# Designing a minibinder for a Streptomyces DUF6415 protein

The target is a DUF6415 family natural product biosynthesis protein from Streptomyces klenkii.

Target sequence: MPAWPGTAVTDGGRPARQPPPRPEASTEVERAIDLILGADMSPPAETIVWSTRKLRRFITEWAPKIKGAAKELLPTDDPRGVAAGMAADEATYRVNYLGPGDGLESAFTYCRSLAGIVRELRGHQQNLRQIASDRRPGIPSSRPAPGADTSRARKPAA

Starting binder sequence: SVFERFLGKELSEENKEQLREIAEKHGLSAEELKKLIKKKVDQQIANNKTIDAGFIIYRVALALE

Computed backbone of the complex, before any changes:
Amino acid sequence: MPAWPGTAVTDGGRPARQPPPRPEASTEVERAIDLILGADMSPPAETIVWSTRKLRRFITEWAPKIKGAAKELLPTDDPRGVAAGMAADEATYRVNYLGPGDGLESAFTYCRSLAGIVRELRGHQQNLRQIASDRRPGIPSSRPAPGADTSRARKPAA
Amino acid sequence: SVFERFLGKELSEENKEQLREIAEKHGLSAEELKKLIKKKVDQQIANNKTIDAGFIIYRVALALE
């Protein structure tokens, strides 16, 4: 399995690298976040429905994975892991127990709440990816900055 | 404190009943329930999160799964 999630998408909560990322779903989620959180007035209903679907889909797929990664990579009391797990629980709560309600304004409010928690989740996802990358067991040939070429013969066997 | 304000202000009568039902289902004393609620509230505070009663109840239930 390649590069779940080692493919960092956003840093600091903005578009990570300028160019659209490889997965079109990730780009669409970022676009939905930017559009929904940046709007002063309710967007057209079609836009709200589309954005809500994208954001809910991201949460359903990734909130459990982010929570799991936090538990795997960090001690139980680590503040970064606690924050990531809480954001995942909050996102799941909003998908499973809240909804758009009746009317355009309540649907927009709901969509904004999803956009906010998804932006937060993507930040946690990126941080956890960095933590996983920094835990390379390889040879600590020196104390170079991360991202330096580490000598590993190839992918470790299972 | 923020926890005491939450208990006095943010919990509706329906919320209190939900928490009571959770405690009865899992055999928690009132003190044990209060400690668990406080733990979840303190975690929200530590992370600069809004304290929402429905979500706190959800997290309490989740911790007892």
């Amino acid at each position: 399995m390649p590069a779940w999630p080692g493919t960092a998408v956003t840093d600091g909560g903005r578009p990570a690298r300028q160019p659209p990322p490889r997965p079109e779903a990730s780009t669409e989620v970022e676009r939905a976040i930017d559009l929904i959180l940046g709007a002063d007035m309710s967007p057209p209903a079609e836009t709200i429905v589309w954005s809500t679907r994208k954001l809910r889909r991201f949460i359903t797929e990734w909130a459990p994975k982010i929570k799991g990664a936090a538990k795997e990579l960090l001690p139980t009391d680590d503040p970064r892991g606690v924050a990531a797990g809480m954001a995942a629980d909050e996102a799941t709560y909003r998908v499973n127990y809240l909804g758009p309600g009746d009317g355009l304004e309540s649907a927009f409010t709901y969509c904004r709440s999803l956009a906010g928690i998804v932006r937060e989740l993507r930040g946690h996802q990126q941080n956890l990816r960095q933590i996983a990358s920094d835990r390379r067991p390889g040879i600590p040939s020196s104390r170079p900055a991360p991202g330096a070429d580490t000598s590993r013969a190839r992918k470790p066997a299972a | 404190s923020v926890f005491e304000r939450f208990l006095g202000k943010e919990l509706s009568e329906e919320n209190k009943e939900q928490l009571r039902e959770i405690a009865e289902k899992h055999g928690l004393s009132a003190e044990e329930l209060k400690k668990l609620i406080k733990k979840k509230v303190d975690q929200q505070i530590a992370n600069n999160k809004t304290i929402d009663a429905g979500f706190i109840i959800y997290r309490v239930a989740l911790a007892l799964e």

Every structure and effect described here comes from a computed prediction of the interface, not from measurement.

## Leucine 28 to valine

What happens if we shorten the binder's leucine 28 to valine? Predicted binding is much weaker, and the mutant cannot be placed reliably on the target. Leu28 lies in a loop with no lasting target contact, so the interface offers no explanation. The starting design remains our baseline, the design on which the next mutant is built.

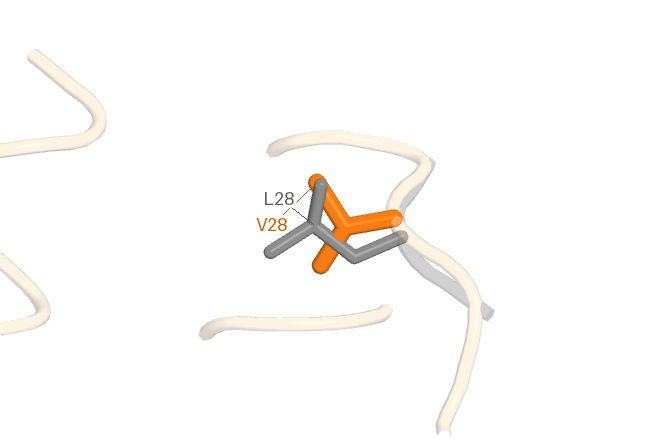
Leucine 28 to valine, overlaid on the baseline pose, with the old side chain gray and the new one orange; target residues, blue in close-ups, are too distant to appear. The close-ups each come from a single predicted structure, whose polar contacts are dashed; the text goes by what most predictions agree on, which may be fewer bonds.

## Lysine 40 to arginine and asparagine 48 to glycine

How does the binder take lysine 40 to arginine together with asparagine 48 to glycine? This mutant underperforms in silico and is set aside. Neither position, in helix 3 and the following loop respectively, engages the target before or after, but the binder's Arg59 loses its contact with the target's Met86. Glycine might loosen the loop, though the two mutations cannot be judged separately.

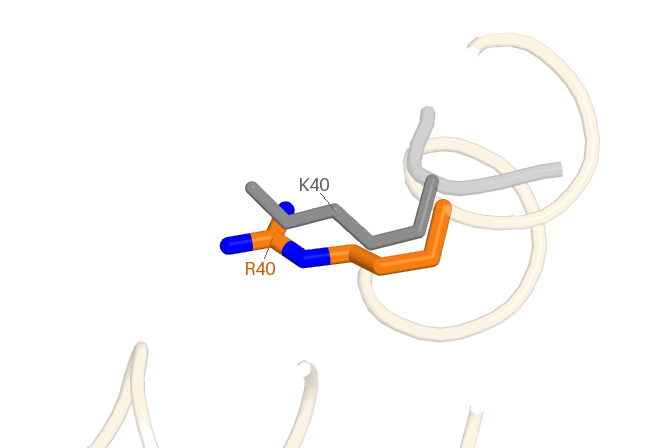
Lysine 40 to arginine, with no target residue near enough to draw.

## Phenylalanine 55 to tryptophan

What does a larger ring do, taking phenylalanine 55 to tryptophan? The mutation is predicted to be severely damaging. From binder helix 4, Phe55 rests against the target's Asp89, Glu90 and Tyr93, whereas tryptophan yields no dependable complex. The site probably suits a single ring better than a fused pair, and Phe55 stays.

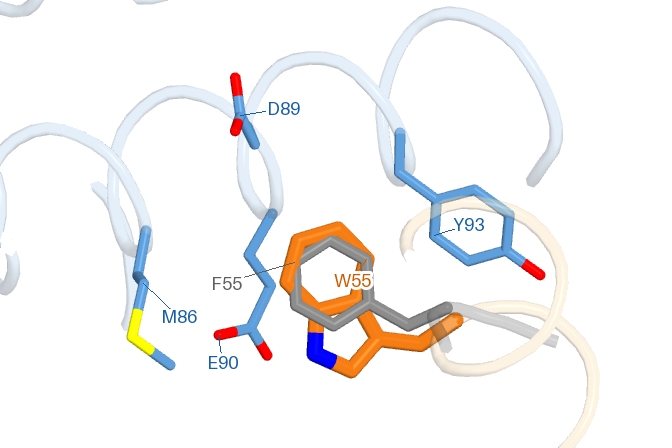
Phenylalanine 55 to tryptophan, beside target Met86, Asp89, Glu90 and Tyr93.

## Asparagine 15 to glutamine and leucine 28 to valine

What if leucine 28 to valine returns, now with asparagine 15 to glutamine? The mutant is expected to be a stronger binder, and both mutations enter the baseline. Neither position 15, in helix 2, nor position 28 touches the target consistently in either design. Since Val28 alone fares so poorly, Gln15 makes the difference in this pairing, though it is never tested by itself. Their contacts do not reveal why.

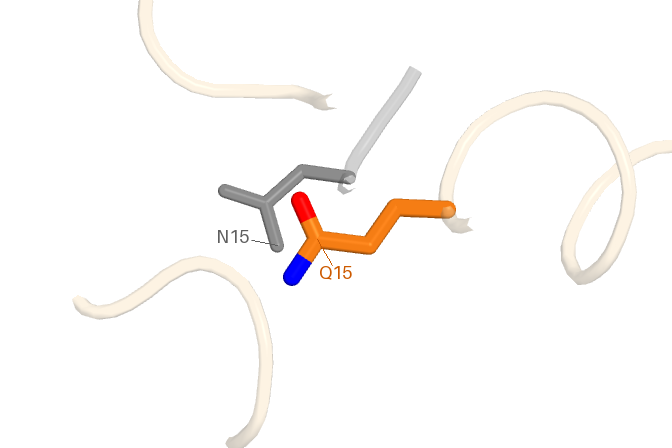
Asparagine 15 to glutamine, with no target residue in range.

## Glutamine 43 to lysine and phenylalanine 55 to leucine

What would you expect from glutamine 43 to lysine plus phenylalanine 55 to leucine? The predicted effect is strongly negative, and neither is kept. In the baseline, binder Gln43 in helix 3 leans on target Val82, while binder Phe55 reaches target Met86 as well as its earlier partners. The mutant has no well-defined position on the target. Leucine is hydrophobic but lacks the flat ring face, a plausible loss, although the lysine may also contribute.

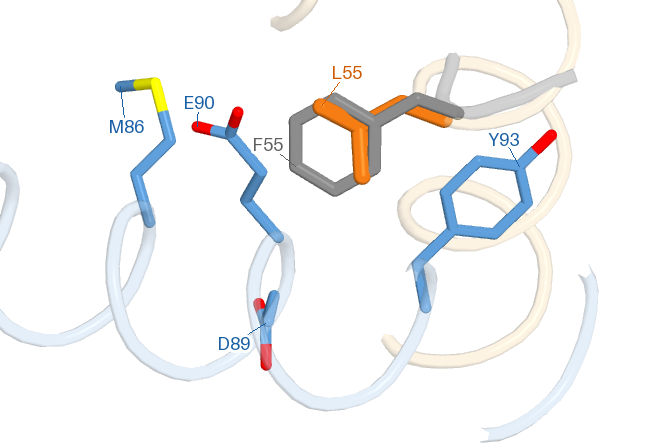
Phenylalanine 55 to leucine, overlaid on the baseline pose, with target Met86, Asp89, Glu90 and Tyr93.

## Phenylalanine 55 to serine and tyrosine 58 to leucine

How does helix 4 respond to phenylalanine 55 to serine and tyrosine 58 to leucine? Predicted binding is far weaker, so the baseline stands. Binder Tyr58 lies against target Asp89, Tyr93 and Tyr97, sharing the first two with its neighbor Phe55. With both rings gone, no convincing complex emerges. A small polar side chain and a branched aliphatic one probably cannot cover the target's tyrosines as the aromatic pair does.

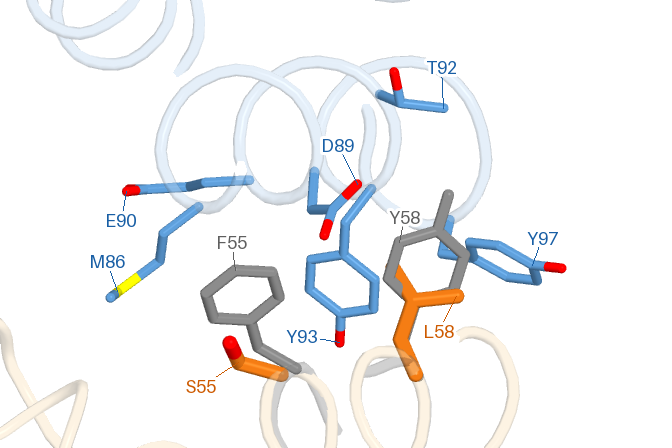
Phenylalanine 55 to serine and tyrosine 58 to leucine, overlaid on the baseline pose, with target residues including Asp89, Glu90, Tyr93 and Tyr97.

## Glutamine 43 to lysine and glutamine 44 to methionine

And in helix 3, what follows from glutamine 43 to lysine with glutamine 44 to methionine? This mutant is expected to be a weaker binder and is dropped. Binder position 43 shifts from target Val82 to Met86, position 44 stays against Met86, and binder Lys49 now touches it too. Gathering more side chains around one methionine need not improve a design, and leaving Val82 may be part of the cost.

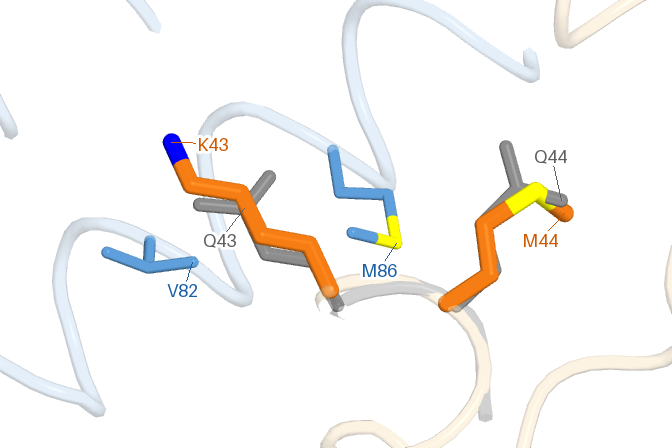
Glutamine 43 to lysine and glutamine 44 to methionine, beside target Val82 and Met86.

## Glycine 54 to methionine

What comes of adding a side chain, changing glycine 54 to methionine? The mutant underperforms badly in silico, and glycine stays. Gly54, in binder helix 4, only grazes the target's Tyr93, and with methionine there the binding arrangement becomes uncertain. Having no side chain may be what lets the helix approach so closely.

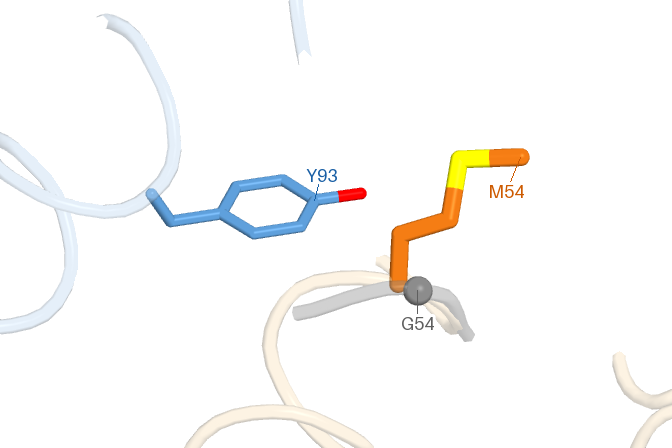
Glycine 54 to methionine, overlaid on the baseline pose, near target Tyr93.

## Leucine 36 to isoleucine and leucine 62 to proline

How do leucine 36 to isoleucine and leucine 62 to proline fare together? The pair is predicted to be highly damaging and is discarded. Binder Leu36, in helix 3, has no regular target partner, while Leu62, in helix 4, sits against target Asp89. No trustworthy placement is found for the mutant. Proline lacks the backbone hydrogen that a helix uses for bonding, making it the likelier culprit, but it is not tested alone.

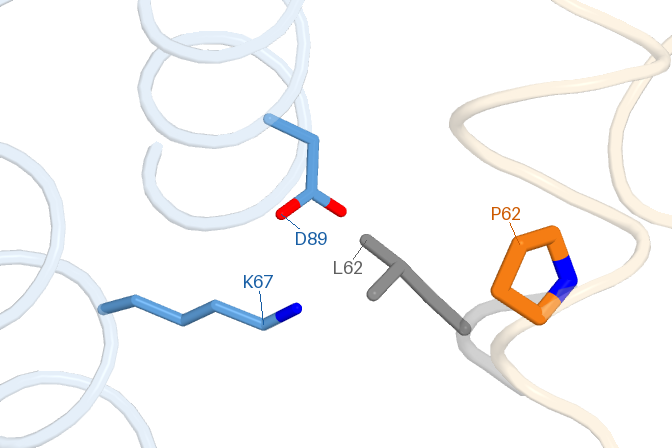
Leucine 62 to proline, overlaid on the baseline pose, with target Lys67 and Asp89.

## Threonine 50 to proline

What about threonine 50 to proline? The predicted effect is positive, and Pro50 joins the baseline. This binder loop position makes no sustained target contact with either residue, and binder Phe55 even gives up its contact with target Met86. Because proline restricts backbone motion, it may steady the loop carrying the adjacent Lys49, which forms salt bridges with target Glu90 and Glu120.

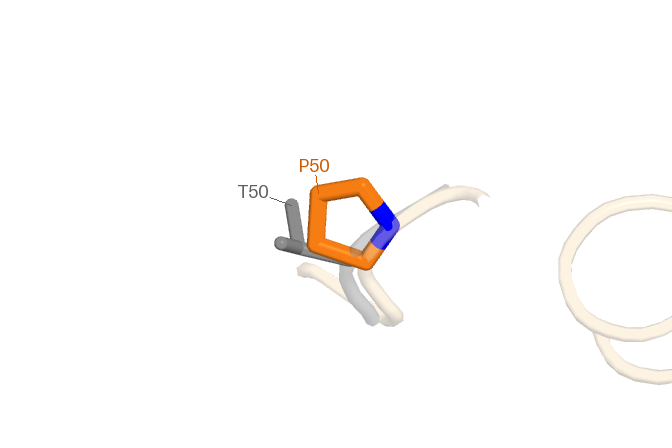
Threonine 50 to proline, with no target residue close enough to show.

## Tyrosine 58 to phenylalanine

What happens when only a hydroxyl is removed, taking tyrosine 58 to phenylalanine? Predicted binding is weaker, so the binder keeps Tyr58. Phenylalanine still meets target Asp89, Tyr93 and Tyr97, so no lost partner explains the decline. The ring appears sufficient to hold the arrangement, while the hydroxyl may better suit these partly polar surroundings.

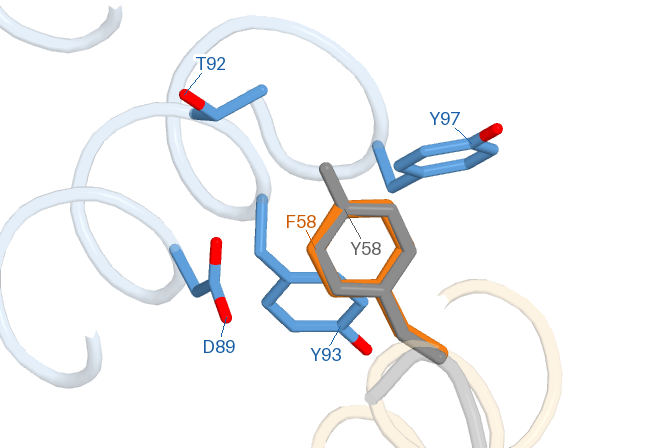
Tyrosine 58 to phenylalanine, beside target Asp89, Thr92, Tyr93 and Tyr97.

## Lysine 9 to glutamate

What does reversing a charge do, as in lysine 9 to glutamate? The mutation is predicted to be tolerated, with essentially no change, and is not carried forward. Position 9, in binder helix 1, has no persistent target partner with either charge, which probably accounts for the indifference.

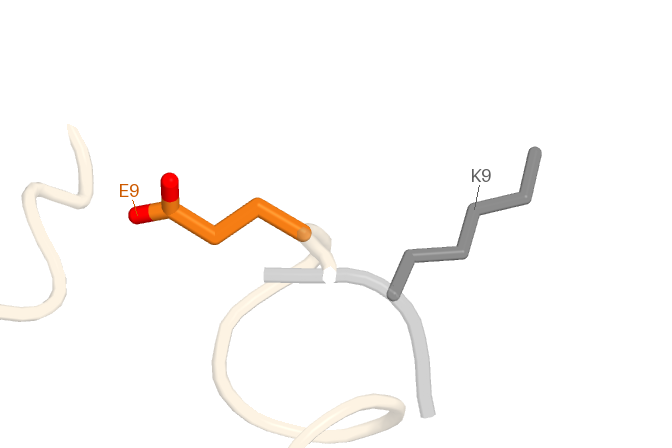
Lysine 9 to glutamate, with no target residue nearby.

## Glutamine 44 to phenylalanine and lysine 49 to glutamate

How about glutamine 44 to phenylalanine combined with lysine 49 to glutamate? The mutant is expected to be a far weaker binder, leaving the baseline unchanged. Binder Gln44 merely brushes target Met86, but binder Lys49 pairs with target Glu90 and Glu120. The mutant settles into no clear complex. Glutamate would replace those salt bridges with repulsion, a likely cause, though the bulky Phe44 cannot be excluded.

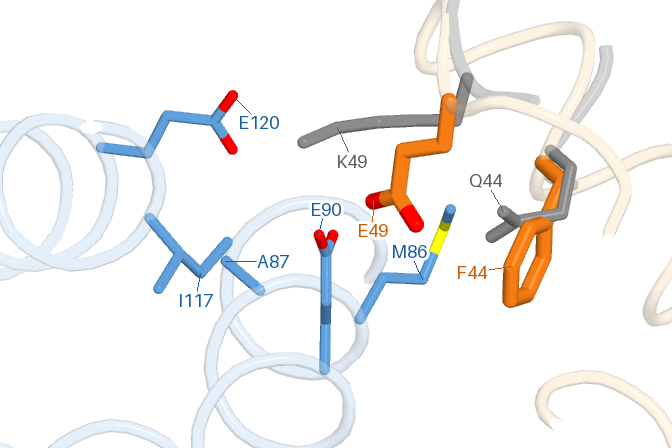
Glutamine 44 to phenylalanine and lysine 49 to glutamate, overlaid on the baseline pose, with target Met86, Ala87, Glu90, Ile117 and Glu120.

## Tyrosine 58 to leucine and arginine 59 to isoleucine

Where do tyrosine 58 to leucine and arginine 59 to isoleucine take us? The predicted effect is sharply negative, and both are left behind. In the baseline, binder Arg59 lies along target Met86 and Asp89 and forms a salt bridge with the latter. Isoleucine cannot supply that charge, nor leucine the ring at position 58. Either loss could explain why the mutant's placement becomes unreliable.

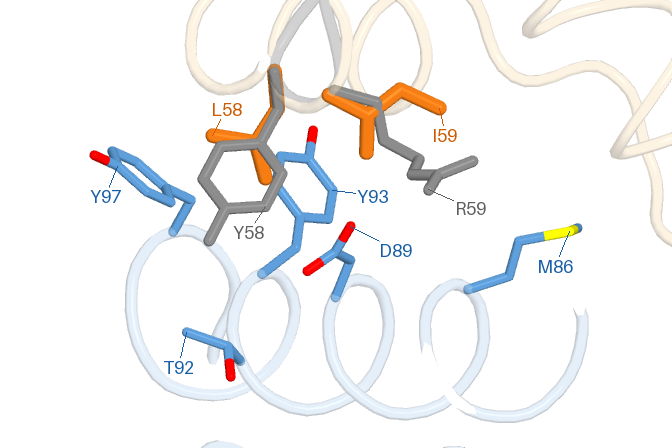
Tyrosine 58 to leucine and arginine 59 to isoleucine, overlaid on the baseline pose, with target Met86, Asp89, Thr92, Tyr93 and Tyr97.

## Valine 2 to isoleucine and lysine 49 to aspartate

What is your guess for valine 2 to isoleucine with lysine 49 to aspartate? In silico, this mutant underperforms by a wide margin and is not retained. It has no credible docked arrangement. Binder Val2, in helix 1, makes no regular target contact, so suspicion falls on Asp49, which would face target Glu90 and Glu120 with a like charge. Both acidic replacements point the same way, although each comes with a second mutation.

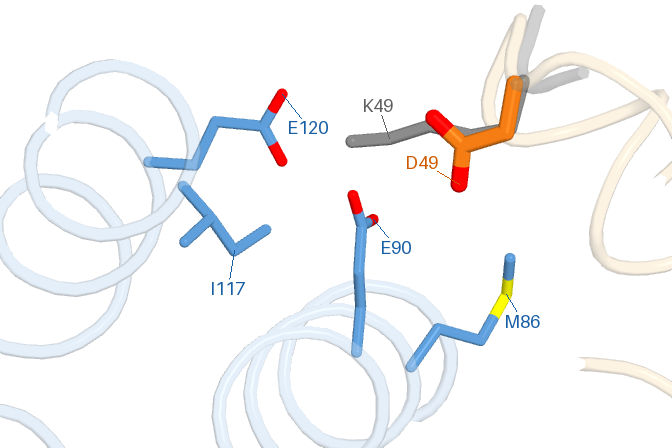
Lysine 49 to aspartate, overlaid on the baseline pose, with target Met86, Glu90, Ile117 and Glu120.

## Glutamine 44 to leucine

What results from trading polar for hydrophobic, glutamine 44 to leucine? Predicted binding is about the same, and the baseline keeps glutamine. Binder Leu44 settles against target Met86, which Gln44 only skims. The binder's Phe55 also regains that methionine, while its Gln43 loses it. Contacts here seem to be redistributed without net benefit.

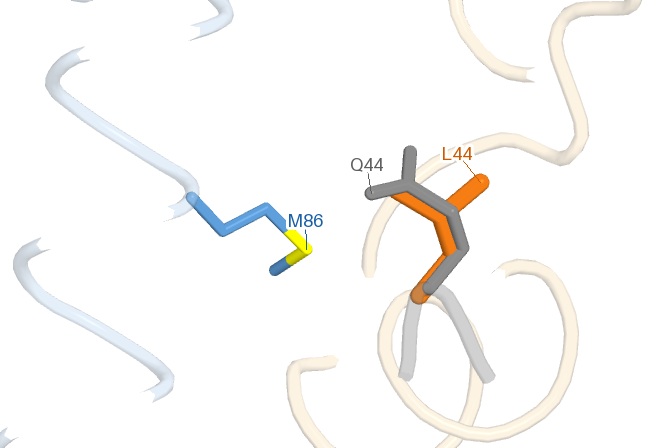
Glutamine 44 to leucine, beside target Met86.

## The resulting design and what the target wants

The best design carries asparagine 15 to glutamine, leucine 28 to valine and threonine 50 to proline. Its predicted binding is much stronger than the starting design's, and its interface is modelled with confidence.

Final binder sequence: SVFERFLGKELSEEQKEQLREIAEKHGVSAEELKKLIKKKVDQQIANNKPIDAGFIIYRVALALE

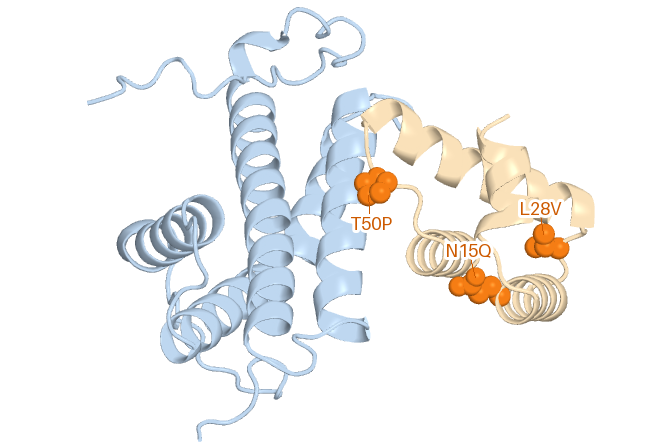
The whole final complex, with the target pale blue, the binder pale orange and side chains that differ from the start as orange spheres.

The predictions favor an aromatic pair on binder helix 4: phenylalanine at 55 against target Asp89, Glu90 and Tyr93, and tyrosine at 58 against target Asp89, Tyr93 and Tyr97. They also favor positive charges facing the target's acids, with binder Lys49 bridging to Glu90 and Glu120 and binder Arg59 to Asp89. Around these, the binder's polar Gln43 and Asn47 cover target Met86, Gln43 also reaches target Val82, and the binder's Leu62 rests on target Asp89.

The predictions argue against resizing the ring at 55, removing the hydroxyl at 58 or adding bulk at 54. Paired mutations also caution against losing either ring or the charge at 59, placing an acid at 49, or putting proline in helix 4. The predicted gains all come from positions without lasting target contact, so the favored approach is to preserve the contacting side chains and explore the scaffold that holds them.